Designing a minibinder against a ribonuclease P protein

The target is the protein component of ribonuclease P from Erysipelothrix sp., part of the enzyme that trims precursor tRNAs. Its site spans strands and neighboring helices, with hydrophobic side chains set among lysines and arginines.

Target sequence: MKKERRIKRADEFQGIIKKRNSELNSKFVIYHVPKQESYARVGVSVGKKLGNAVLRNKVKRQLRMMIQDIYQKSYSFDSVVIVRSKYFKSDYASNKQELNELFDYIEQRRYANAKIK

Starting design, a helical minibinder of 82 residues: MSEELRLVREMAEALERIFAENRELRRMIAEARRDAEEEERRGRRREIIQIGFFLIYIWDVFSGRKYEEEYELADRFEELAD

Structure prediction before any mutation:
């Protein structure tokens, strides 16, 4: 995933999350705000209750790979992606499909009407 | 009072104790709690659930270890959200 598309700073993470605009499915919670640049930016978060640092870094790498493939589409929002525990009950391809579906849902439900206007 | 709101209140109280020295987080937690009570009055279960996940994230990102009761609350809330 391109470096400029990553949200890494704690104040940016907190700023997105404190807006409390989110959507969820069984695997993910995604907080979103309108993008600030011409490209969408994304941060990933894997909670400490899900495992040790080695496991959490592995999951973050998996998510960044998924997002790199998903972001061939242009999205209207910046996001923070949070992993739920059921992520570990599914394989990579299933998790990627569910992540993609949630990104598309957010775009269609929350942002597509604003673009049309 | 819904089960979702009971859990949100319980989580918020625990987090306010954990983050007693963090004014910004206490304010965010208190605001989330008030919003959950308002959403209960409006019958908006989904919004209460989203607020619960916000509190879980606050706890997960900003707390250290030693908060096993909060893990139990988070697990109970995950079960309700499914």
């Amino acid at each position: 995933m391109k470096k400029e598309r990553r949200i890494k700073r704690a104040d940016e993470f907190q700023g997105i999350i404190k807006k409390r605009n989110s959507e969820l499915n069984s695997k993910f919670v995604i907080y979103h705000v309108p993008k600030q640049e011409s490209y969408a930016r994304v941060g990933v978060s894997v909670g400490k209750k899900l495992g040790n640092a080695v496991l959490r870094n592995k999951v973050k790498r998996q998510l960044r790979m998924m997002i790199q493939d998903i972001y061939q589409k242009s999205y209207s929002f910046d996001s923070v992606v949070i992993v739920r525990s059921k992520y570990f009950k599914s394989d990579y391809a299933s998790n990627k499909q569910e992540l993609n579906e949630l990104f598309d849902y957010i775009e269609q439900r929350r942002y597509a009407n604003a673009k049309i206007k | 009072m819904s089960e979702e709101l009971r859990l949100v209140r319980e989580m918020a109280e625990a987090l306010e104790r954990i983050f007693a020295e963090n004014r910004e987080l206490r304010r965010m937690i208190a605001e989330a709690r008030r919003d959950a009570e308002e959403e209960e009055r409006r019958g908006r279960r989904r919004e209460i659930i989203q607020i619960g996940f916000f509190l879980i994230y606050i706890w997960d990102v900003f707390s250290g270890r030693k908060y096993e009761e909060e893990y139990e609350l988070a697990d109970r809330f995950e079960e309700l959200a499914d």

All structures and outcomes here are computed, not measured, with each mutation's effect judged from how a model rates the predicted interface. Every variant is built on and compared with the incumbent, the best design so far. Mutations are always in the binder.

1. What do E24→K, A32→N and D35→H do together in the binder's second helix? The variant is far inferior by the score and is dropped. The model cannot place it reliably, so its contacts are unknown. D35 had a salt bridge to target R20, and E24 lay near target K18. Removing acids beside these basic residues may hurt, though no single mutation can be blamed.

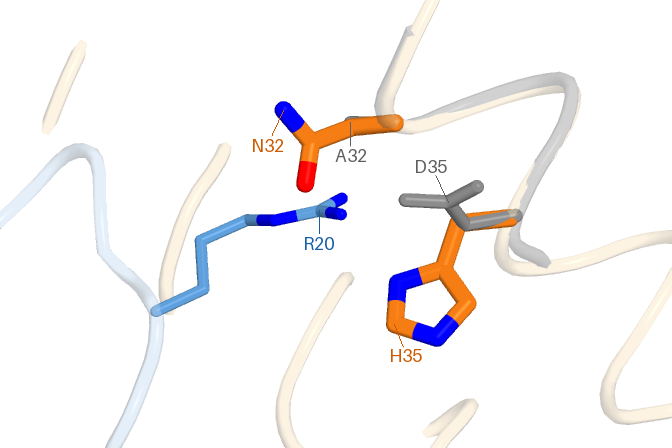
D35→H and A32→N near target R20, overlaid on the earlier pose, with old side chains gray, new ones orange and target residues blue. The close-ups each come from a single predicted structure, whose polar contacts are dashed; the text follows the consensus of the predictions, so the two can differ.

2. How does F53→Y, in the third helix, fare? It gives a poorer predicted binder, so F53 stays. The phenylalanine rests against target V29 and R84, while the tyrosine variant has no dependable pose. The added hydroxyl may be hard to accommodate there.

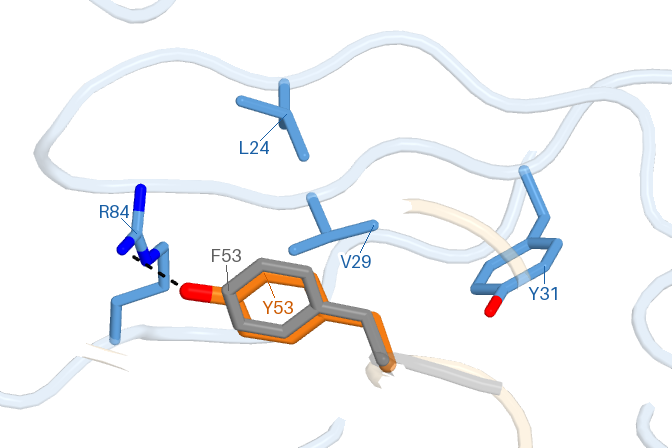
F53→Y with target L24, V29, Y31 and R84.

3. What comes of A74→Q in the fourth helix? It comes out ahead in the prediction and becomes the incumbent. Alanine lay against target K49, whereas glutamine only grazes it, so the contacts do not explain the gain.

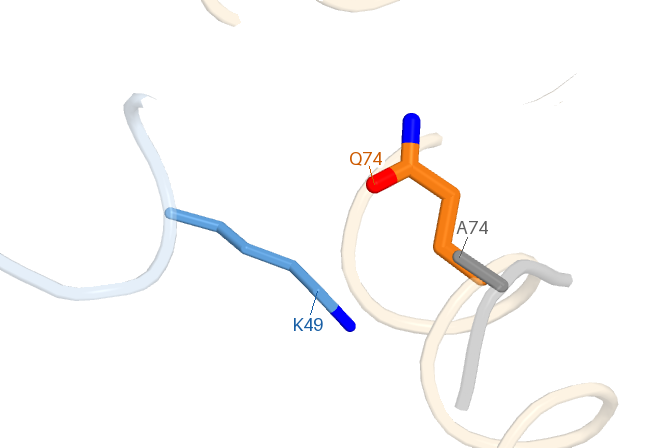
A74→Q beside target K49.

4. What happens when R46→Y and Y57→H arrive together in the third helix? The variant is predicted to bind much more tightly, and both mutations are kept. R46 had a salt bridge to target E23. Y46 hydrogen-bonds to E23 and the backbone of target L24, and also leans on L24. Y57 touched target I17 and I82, while the smaller H57 meets target V29, Y31 and I82 and hydrogen-bonds to Y31. Both new rings combine packing with polar bonding, which may suit these strands, but their shares of the gain cannot be separated.

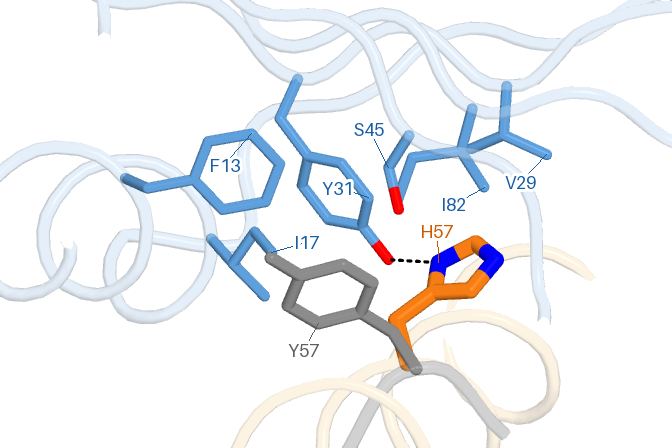
Y57→H among target F13, I17, V29, Y31, S45 and I82.

5. How do Q50→P and E78→Y change things? They are predicted to weaken binding greatly and are discarded. Q50's hydrogen bond to the backbone of target S22 gives way to proline contacts with target S22, V29 and Y31. Y78 rests on target K49 and L50, giving up E78's salt bridges to target K49 and R84, and the whole pose shifts. Proline may strain the third helix, and the lost charge may also matter.

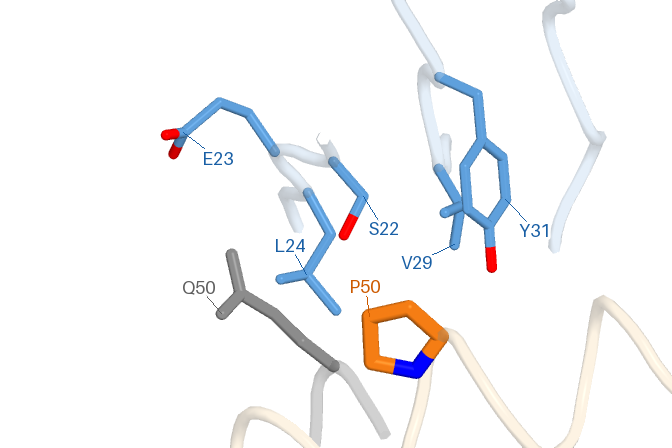
Q50→P with target S22, E23, L24, V29 and Y31.

6. What about E31→W, H57→A and D75→Y? This variant falls far behind in the prediction and is set aside. A57 retains only target I82, losing target V29 and the hydrogen bond to target Y31. Y75 cannot reproduce D75's salt bridge to target K49, and W31, like the glutamate before it, only brushes the target. Binder Y46 also loses its hydrogen bonds. Any of these losses could contribute.

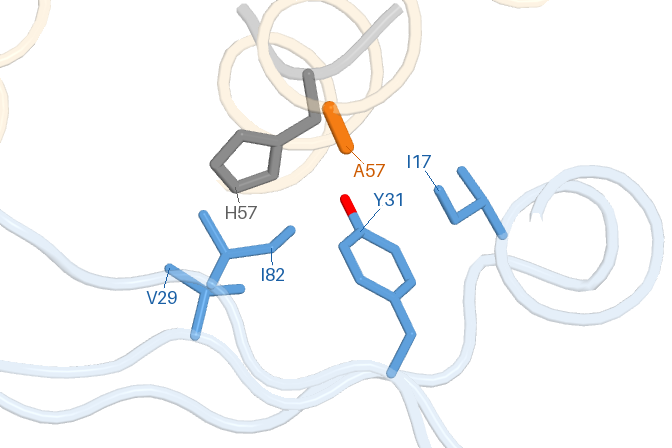
H57→A with target I17, V29, Y31 and I82.

7. What is the effect of Y46→D? It is inferior by the score, and tyrosine remains. Y46 engaged both E23 and L24 on the target, but aspartate makes no lasting contact. It is probably too short, and its charge is a poor match for E23.

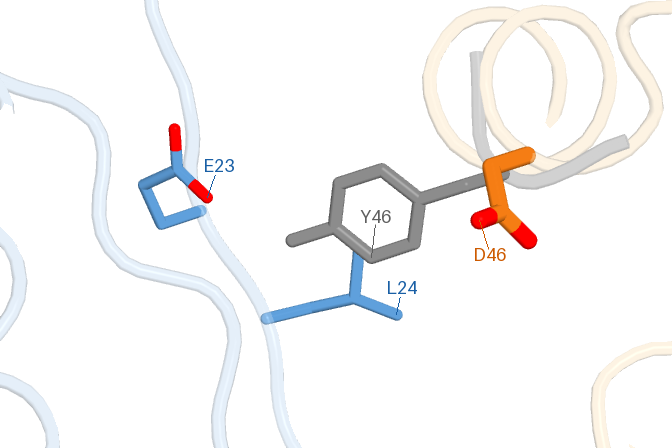
Y46→D near target E23 and L24.

8. What does V61→F do in the third helix? It yields a better predicted binder, which takes over as incumbent. Valine reached only target I17. Phenylalanine contacts target F13, I17, S45 and I82 and gains a backbone hydrogen bond with target Q14. The larger ring seems to fill a mostly hydrophobic hollow that valine left partly empty.

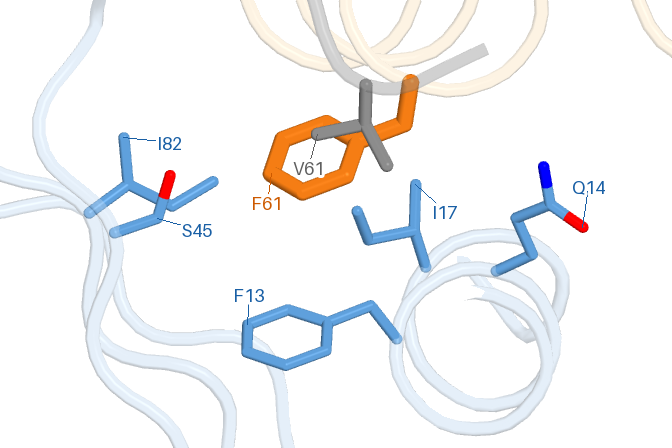
V61→F among target F13, Q14, I17, S45 and I82.

9. How does the combination of G43→Q, Q74→A and L80→A perform? It is a far poorer predicted binder and is not kept. No trustworthy pose emerges. G43 and L80 had no steady hold on the target, and Q74 only skimmed target K49, so the old contacts explain little. The variant undoes an earlier gain at position 74, and changing a loop glycine or a helix leucine might also unsettle the binder's fold.

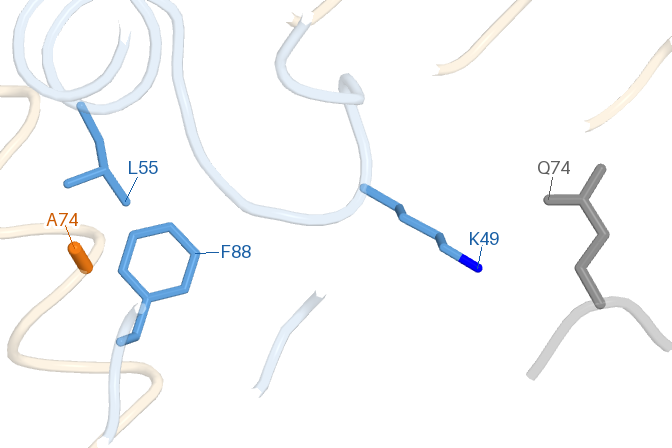
Q74→A, overlaid on the earlier pose, with target K49, L55 and F88.

10. What follows from R9→Y, M28→I and E70→M? The variant is superior by the score, and all three are carried forward. Positions 9 and 70 make no steady target contact before or after, and I28 lies against target K18 as methionine did. Binder E78 trades a salt bridge with target K49 for one with target R84. These small differences do not clearly account for the gain.

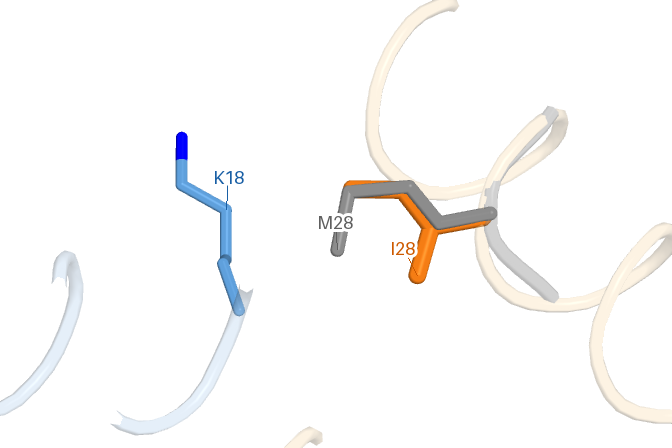
M28→I beside target K18.

11. Does D75→N make a difference? The prediction is about level, so the incumbent keeps D75. The salt bridge to target K49 becomes a hydrogen bond, and binder E78 loses its bridge to target R84. A neutral polar partner appears adequate for K49 here.

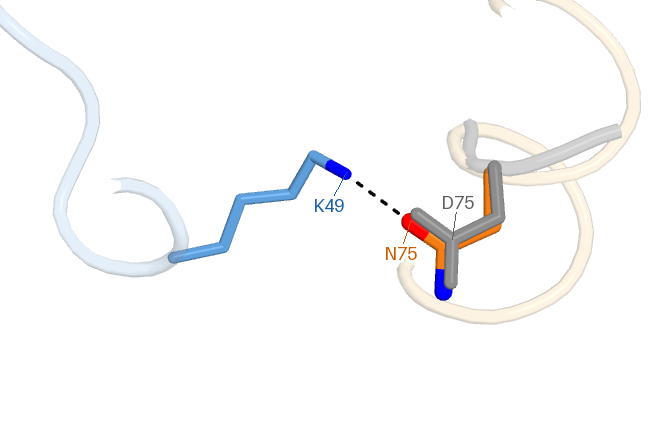
D75→N beside target K49.

12. What about D82→E, at the binder's C-terminus? Predicted binding is essentially unchanged, and D82 stays. Glutamate still touches target K86 but lacks aspartate's salt bridge to it, suggesting that this bridge contributes little.

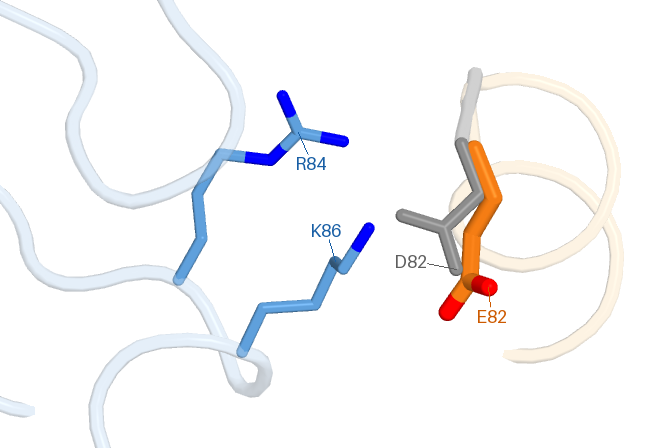
D82→E with target R84 and K86.

13. What does H57→E bring? The variant is predicted to bind more weakly and is rejected. Glutamate touches target I17, Y31 and I82, but loses histidine's contact with target V29 and its hydrogen bond to Y31. That bond probably matters, and a charge may be costly in such hydrophobic surroundings.

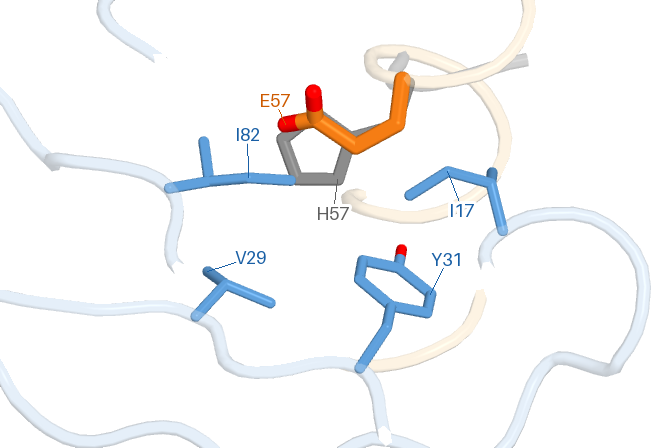
H57→E with target I17, V29, Y31 and I82.

14. How does I58→L compare? The two are roughly tied by the score, leaving the incumbent in place. Isoleucine only grazed target I17 and K18, and leucine makes no steady contact, so there seems little to lose in this swap.

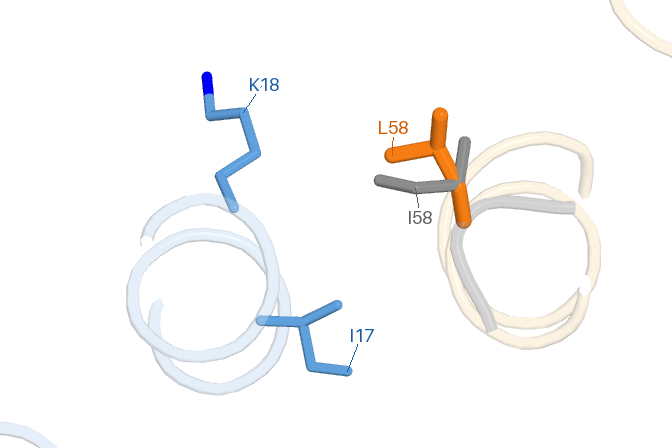
I58→L near target I17 and K18.

15. What is the result of A32→Y in the second helix? It comes out far behind in the prediction, and alanine is retained. Both side chains lie against target R20, so the contacts alone do not explain the drop. The ring may be too bulky for this spot.

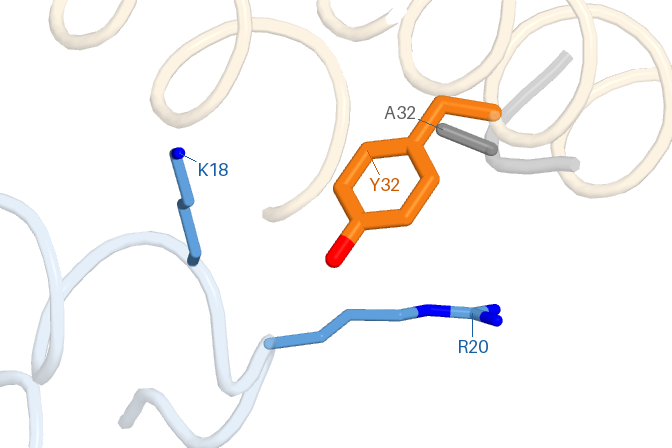
A32→Y with target K18 and R20.

16. Where do D35→E, Y46→F and Q74→L lead? Together they are predicted to weaken binding, and none is adopted. E35 keeps the salt bridge to target R20 but no longer packs against it. F46 still rests on target L24 but, lacking a hydroxyl, forms neither of tyrosine's hydrogen bonds. L74 loses glutamine's light touch on target K49. The hydroxyl is a plausible cause, though it is not tested alone.

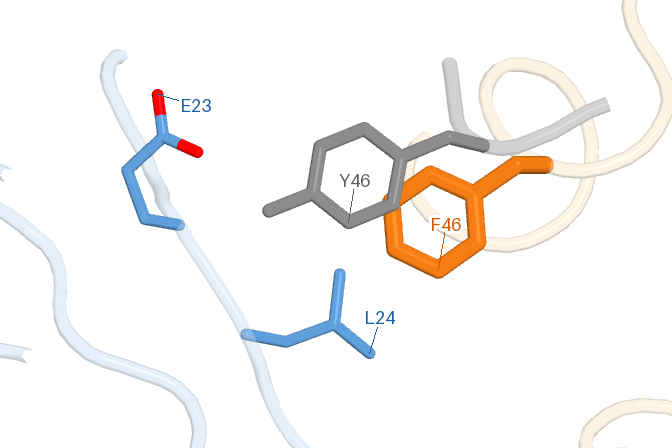
Y46→F with target E23 and L24.

17. What does F62→R do in the third helix? The variant is predicted to bind far more weakly, so F62 stays. Phenylalanine lay against target Q14 and K18, and with arginine the model finds no convincing pose. Replacing the ring with a positive charge beside K18 may both remove packing and add repulsion.

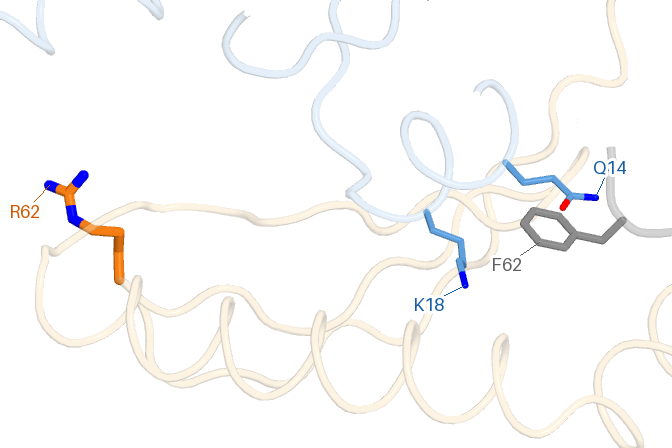
F62→R, overlaid on the earlier pose, with target Q14 and K18.

The best design overall is variant 10, carrying R9→Y, M28→I, R46→Y, Y57→H, V61→F, E70→M and A74→Q. It is far superior to the start by the score, and its interface is predicted with confidence.

Final sequence: MSEELRLVYEMAEALERIFAENRELRRIIAEARRDAEEEERRGRRYEIIQIGFFLIHIWDFFSGRKYEEMYELQDRFEELAD

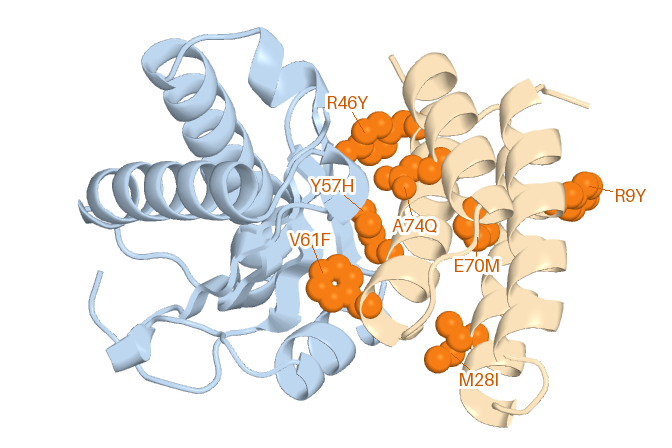
The whole final complex, with the target pale blue, the binder pale orange and side chains that differ from the start as orange spheres.

What does this target want from a binder? The predictions favor a third helix lined with rings. Binder F61 fills the space by target F13, I17 and I82, and binder H57 packs beside it while hydrogen-bonding to target Y31. Binder Y46 offers both a ring and a hydroxyl to target E23 and L24. Binder F53 covers target L24, V29 and R84, and binder F54 and F62 cover the stretch from target Q14 to R20.

Around this core, the favored design pairs acids with the target's basic rim: binder E24 with K18, D35 with R20, D75 with K49, E78 with R84 and D82 with K86. The bridges from positions 75 and 82 each appear dispensable. The predictions also prefer glutamine to alanine at binder position 74, for unclear reasons.

In the binder, they argue against acids at 46 or 57, arginine at 62, and tyrosine at 32 or 53. Proline at 50 and the removal of several rim acids are also suspect, although those changes are only seen in combination.